# Nanobody swaps against Armadillo repeat-containing protein 1

The target is Armadillo repeat-containing protein 1 from Meleagris gallopavo.

Target sequence: MNSTMSEEPDALSVVNQLRDLAADPLNRRAIVQDQGCLPGLILFLDHPSPPVVHSALLALRYLAECRANREKMKGELGMMLSLQNVIQK

Starting nanobody, numbered sequentially along the chain: QVQLQESGGGLVQAGGSLRLSCTASGRTLYLNSMGWFRQAPGKDREFVAAINLRSGSTDNAGSVKGRFTISRDNAKNTVYLQMNSLKPEDTAVYYCAASLLTGPRAPRLYVYWGQGTQVTVSS

A model of the two together, with the target as the first chain:
Amino acid sequence: MNSTMSEEPDALSVVNQLRDLAADPLNRRAIVQDQGCLPGLILFLDHPSPPVVHSALLALRYLAECRANREKMKGELGMMLSLQNVIQK
Amino acid sequence: QVQLQESGGGLVQAGGSLRLSCTASGRTLYLNSMGWFRQAPGKDREFVAAINLRSGSTDNAGSVKGRFTISRDNAKNTVYLQMNSLKPEDTAVYYCAASLLTGPRAPRLYVYWGQGTQVTVSS
């Protein structure tokens, strides 16, 4: 793959669109229930660009404002952080 | 940006078949799914089918299950909706849509939309 998706402008555009979708309370349950969206946002937290990480955190904060999402989000975030610790060490 | 262009709509007799096509152009690498929605006169837009562009998995609305099949070509820039055993209640404007999510059913979760193609099924 020609790494164009890993460049900051491309990654920032994607995460900003996800953040904007998450800002609407009507979308929050569906976004978290989507099989790929929450894992993708969590992976953006590991991105080297600070604006990408910042937008991913905002998207996750919006999603967590729906209390019904919080248990699934805790599980997904914990699993991803555990994998990062093993890989980096 | 992404542009979506539908084709293949038209007039068909009940029991007949049509194949709709949707070609995506532009910055398509961000798309994780594409789908079809339809809107009949006086009704809300409703989900028809979606395909996960990463896995190839598909999801069909119950009202079209067994009759409609969503698929994609090898280049993955074009999706198809094969519509068999068409009924007058399938008459609608059919819209192609694309999402950053992996096949949601809600229209508000689709970021890009085509202009629509008319499908008319006569008795």

Nothing here has been assayed: the structures and all effects on binding are computed predictions.

## L101I

Assuming the binder acquires L101I, the complex is predicted to be less stable. In the parent, L101 in CDR3 rests against the target's I31, D34 and C37, while the variant cannot be placed reliably. Isoleucine is just as hydrophobic but branches closer to the backbone, so shape probably matters at this spot. The parent stays.

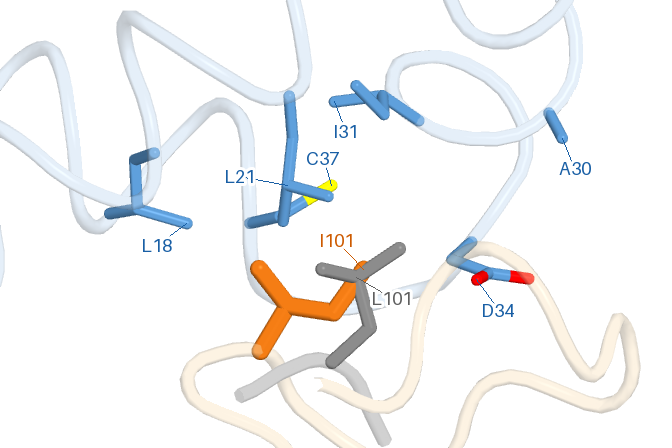
L101I, with the old side chain in gray, the new one in orange and target residues L18, L21, A30, I31, D34 and C37 in blue. Dashes in these pictures mark polar contacts in a single prediction; the description keeps to bonds found in a majority of the models.

## R108K and V111I

After R108K and V111I, both in CDR3, the predicted affinity is lower. The parent's R108 lies along target L26 and N27, hydrogen bonding to the L26 backbone and to N27, while V111 only grazes target Q17 and L21. The variant's binding mode is uncertain. Lysine keeps the charge but lacks arginine's broad hydrogen-bonding head, and isoleucine adds bulk. Either could be responsible, and neither is kept.

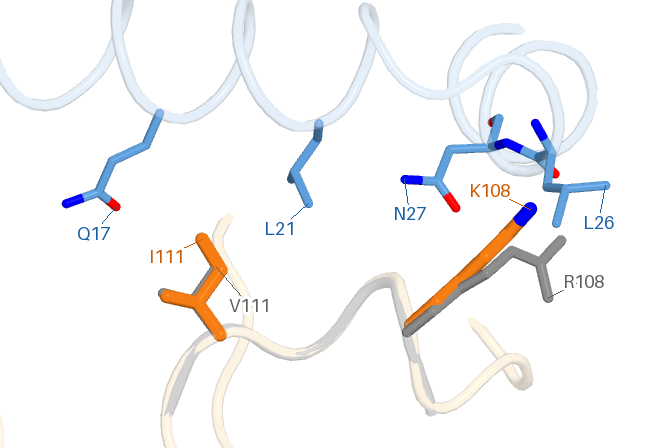
R108K and V111I overlaid on the parent's pose, beside target Q17, L21, L26 and N27.

## Y30F

If Y30F is engineered into this binder, the target is expected to find it an essentially unchanged partner. This CDR1 residue leans on V14 in a target helix with either side chain. That suggests the ring supplies the contact and the hydroxyl adds little. The parent keeps Y30.

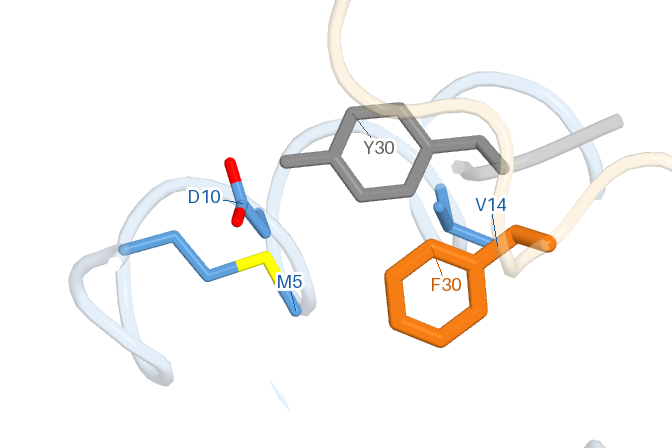
Y30F near target M5, D10 and V14.

## L100F and L101F

With L100F and L101F, the complex is modelled as less stable. The parent's neighboring leucines cover target Q17 and L18 (from position 100) and I31, D34 and C37 (from 101). With both enlarged, no dependable arrangement emerges. Adjacent rigid rings may crowd the surface, but this does not show whether one alone would fit. Both swaps are dropped.

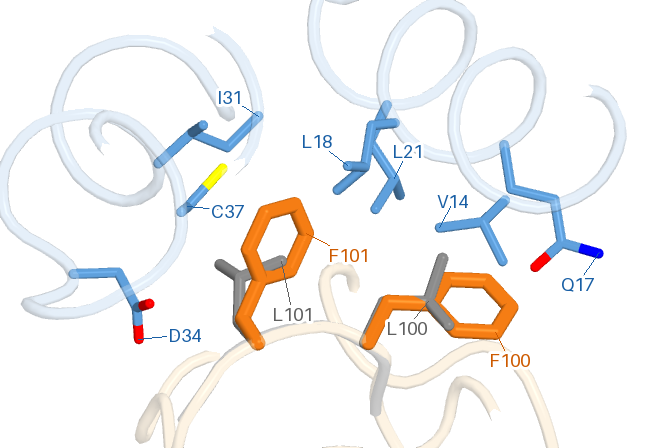
L100F and L101F overlaid on the parent's pose, with target V14, Q17, L18, L21, I31, D34 and C37.

## Y30H and R108K

After Y30H and R108K, the computed affinity is lower. Histidine puts a more polar ring where Y30 meets target V14, and lysine again replaces the arginine bonded to target L26 and N27. The variant's position on the target is unresolved. R108K has now appeared in two losing pairs, which makes it a suspect without clearing Y30H. The parent is retained.

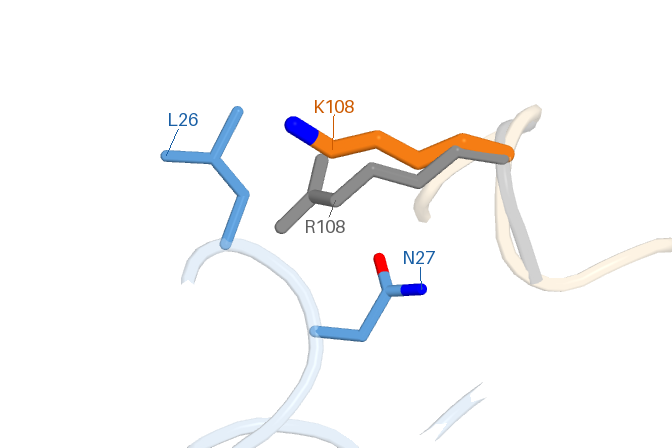
R108K overlaid on the parent's pose, next to target L26 and N27.

## L100E and R108Q

If L100E and R108Q are built in, the target is predicted to find the binder a looser partner. The parent's contacts from these positions, to target Q17 and L18 and to L26 and N27, have no trustworthy counterpart in the variant. Glutamate brings a charge toward hydrophobic L18, while glutamine shortens position 108 and removes its charge. Both are plausible costs, and neither swap carries forward.

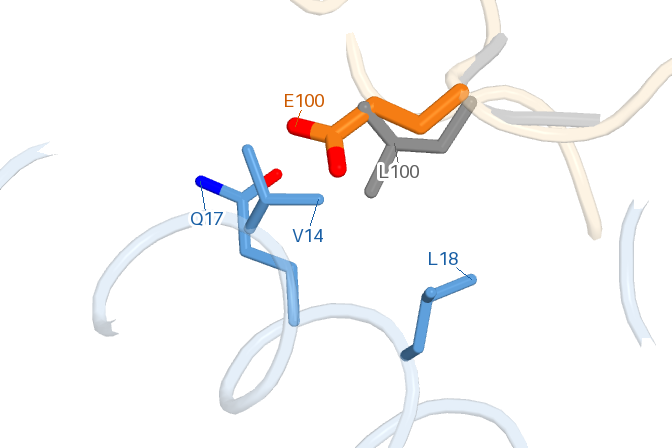
L100E overlaid on the parent's pose, facing target V14, Q17 and L18.

## R108N

Assuming the binder acquires R108N alone, the complex is expected to be less stable. No convincing bound structure is found, and this time position 108 is the only change. Asparagine can hydrogen bond, but it is probably too short to lie along target L26 and N27 and reach the L26 backbone as arginine does. R108 stays.

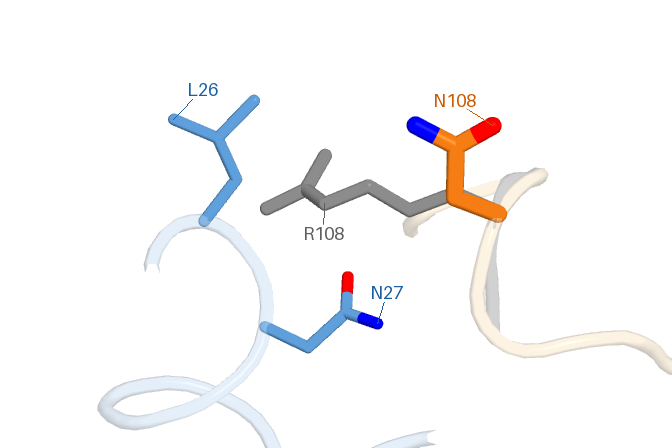
R108N overlaid on the parent's pose, with target L26 and N27.

## T102K

After T102K, the predicted affinity is lower. T102 in CDR3 sits against D34 in a target loop, holding it through both backbone and side-chain hydrogen bonding. Lysine might seem a natural match for aspartate, yet the variant has no well-defined placement. The likely explanation is that a short hydroxyl fits this close geometry better than a long, flexible amine. The parent keeps T102.

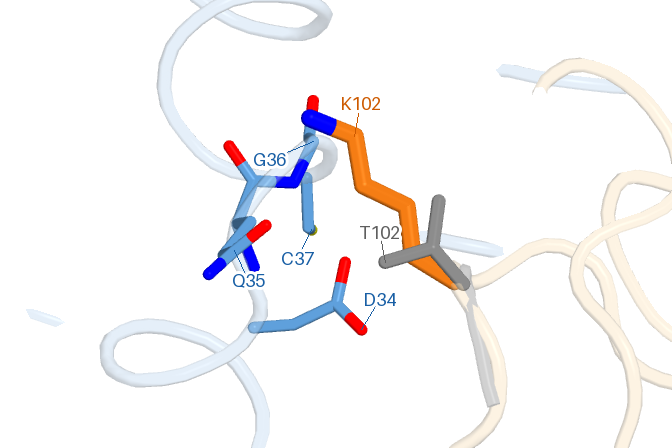
T102K overlaid on the parent's pose, beside target D34, Q35, G36 and C37.

## R27K and Y112N

If R27K and Y112N are engineered in, the target is predicted to find the binder a tighter partner. In CDR1, K27 preserves the salt bridge that R27 makes with target D10 and also nestles against that residue. In CDR3, N112 gives up the tyrosine's hydrogen bond to target Q17 and makes no lasting contact. The closer fit at D10 may help, but the swaps cannot be credited separately. Both go into the new parent.

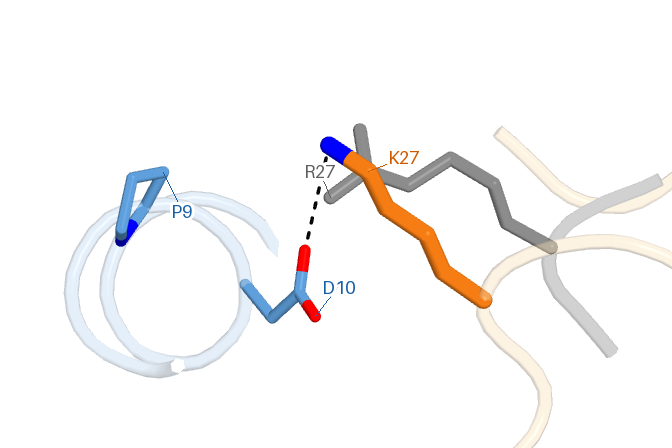
R27K beside target P9 and D10.

## N32R

Assuming the binder acquires N32R, the modelled complex is more stable. N32 in CDR1 has no consistent contact with the target, whereas arginine reaches G36 in a target loop. Glycine leaves its backbone exposed, so a long side chain can plausibly settle against it. The gain comes even though binder L100 loses touch with target Q17. This variant becomes the parent.

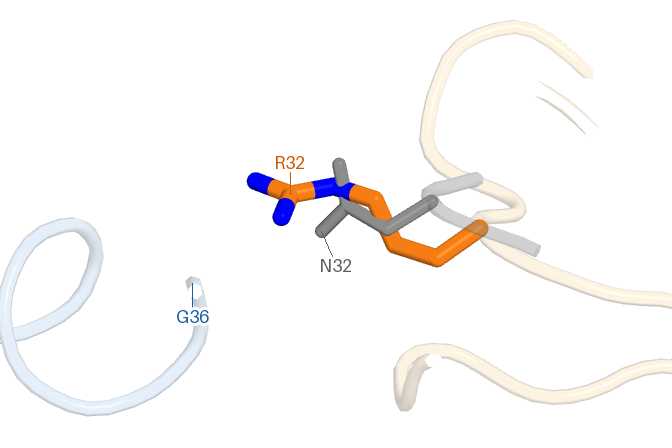
N32R with target G36.

## R108Y

After R108Y, the predicted affinity is much lower. Arginine's hydrogen bonds and close fit at target L26 and N27 give way to an uncertain binding mode. Tyrosine is large and can donate a hydrogen bond, but its stiff ring probably cannot follow the same path. Together with R108N, this suggests that neither polarity nor size is enough. The swap is discarded.

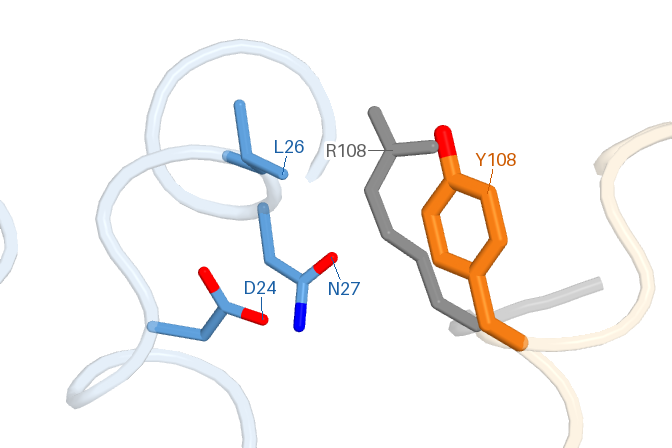
R108Y near target D24, L26 and N27.

## L29E

If L29E is introduced, the target is expected to find the binder much the same partner. L29 in CDR1 touches target T4, while glutamate ends up near the like charge of target D10. That looks unfavorable, and the contacts do not explain why it costs so little. The parent keeps L29.

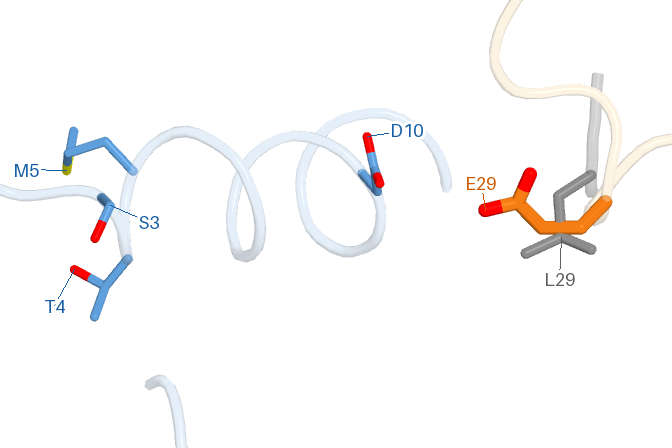
L29E among target S3, T4, M5 and D10.

## M34V and L100Y

With M34V and L100Y, the complex is predicted to be more stable. Binder position 34 in CDR1 has no persistent target contact before or after. At position 100, the parent's leucine now touches only target L18, whereas tyrosine spreads across V14, Q17 and L18 and hydrogen bonds to Q17. Next door, binder L101 loses its contact with target C37.

A ring with a polar tip suits this mixed helical surface, making Y100 the likelier contributor, although an indirect effect of V34 cannot be excluded. Both swaps join the parent.

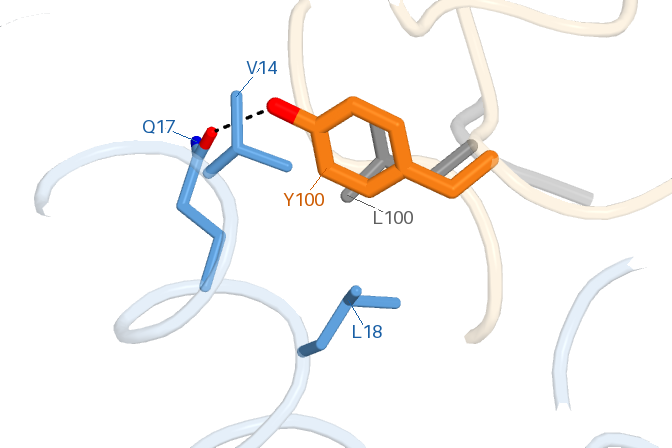
L100Y against target V14, Q17 and L18.

## Y100F and R108L

After Y100F and R108L, the computed affinity is far lower. Phenylalanine removes the hydroxyl available to target Q17, and leucine has no side-chain donors for target L26 and N27. The variant cannot be positioned with any certainty. Since replacing R108 alone already does predicted harm, this says little about the worth of the Y100 hydroxyl. The parent stands.

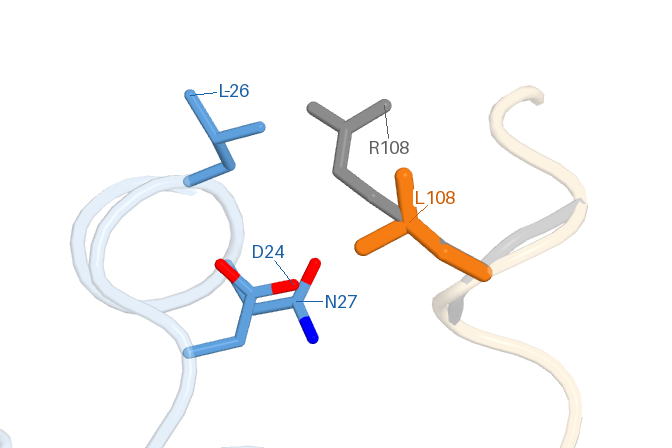
R108L overlaid on the parent's pose, with target D24, L26 and N27.

## L101E

If L101E is engineered in, the target is predicted to find the binder a much looser partner. In the current parent, L101 is tucked against target A30, I31 and D34, and with glutamate there is no credible placement. A carboxylate would face nonpolar side chains and another acid, so both the cost of shedding water and charge repulsion probably count against it. L101 stays.

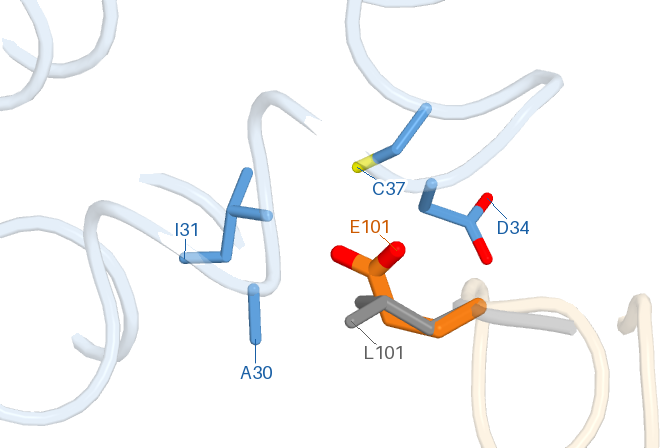
L101E overlaid on the parent's pose, beside target A30, I31, D34 and C37.

## L109P and N112T

Assuming the binder acquires L109P and N112T, the complex is expected to be far less stable. The parent's L109 lies against target N27 and A30, while N112 only brushes target Q17. The variant's bound arrangement is unreliable. Proline removes leucine's reach and constrains the backbone right beside R108, making it the stronger suspect, though neither swap is tested alone. Both are dropped.

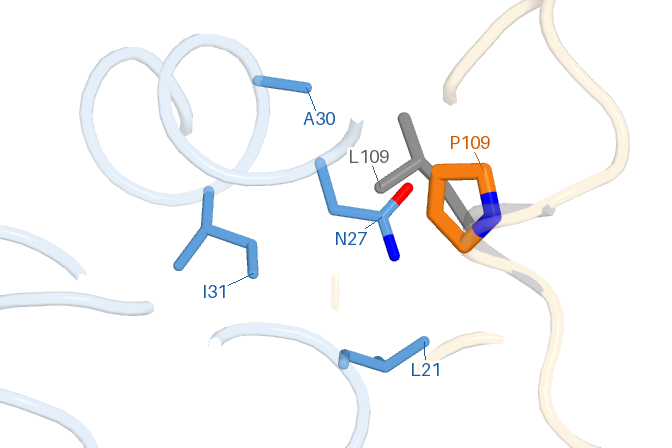
L109P near target L21, N27, A30 and I31.

## R54S

After R54S, the predicted affinity is about the same. Neither arginine nor serine at this CDR2 position stays in contact with the target, which fits the lack of effect. The parent keeps R54.

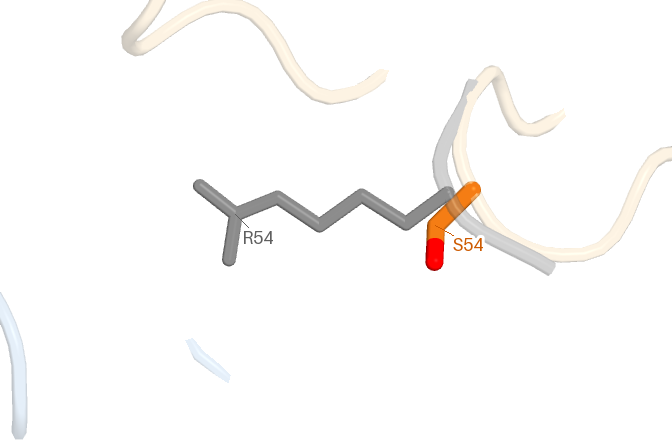
R54S, with no target residue close enough to be drawn.

## The final design and what the target favors

The best design is the parent that arrives with M34V and L100Y, and it also carries R27K, N32R and Y112N. It is predicted to bind far better than the starting nanobody, with moderate confidence in the modelled interface.

Final sequence: QVQLQESGGGLVQAGGSLRLSCTASGKTLYLRSVGWFRQAPGKDREFVAAINLRSGSTDNAGSVKGRFTISRDNAKNTVYLQMNSLKPEDTAVYYCAASYLTGPRAPRLYVNWGQGTQVTVSS

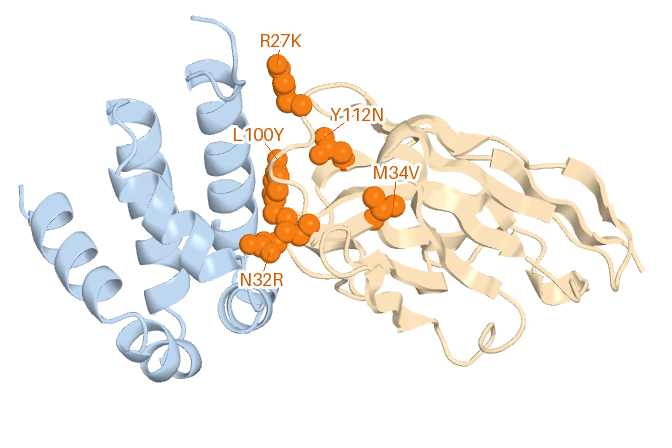
The whole final complex, with the target in pale blue, the binder in pale orange and side chains that differ from the start as orange spheres.

The predictions favor an interface carried mainly by CDR3. They prefer leucine at 101 against target A30, I31 and D34, a short hydroxyl at 102 for target D34, and arginine at 108 for target L26 and N27. Each of these positions has a single swap that lowers predicted binding. With less direct evidence, they favor tyrosine at 100 across target V14, Q17 and L18, and leucine at 109 against target N27 and A30. Binder V111 adds contact with target Q17 and L21.

In CDR1, the models favor a long arginine at 32 reaching target G36 and an aromatic ring at 30, where tyrosine meets target V14 and F44. Lysine suits position 27 beside target D10, although the final model shows close contact there without a steady salt bridge. Positions 29 and 54 tolerate the swaps tried.

The predictions argue against an acid or isoleucine at 101, lysine at 102, any of the tested replacements for R108 and, more tentatively, proline at 109. Across this CDR3 surface, side-chain shape and reach appear to matter as much as charge or hydrophobicity.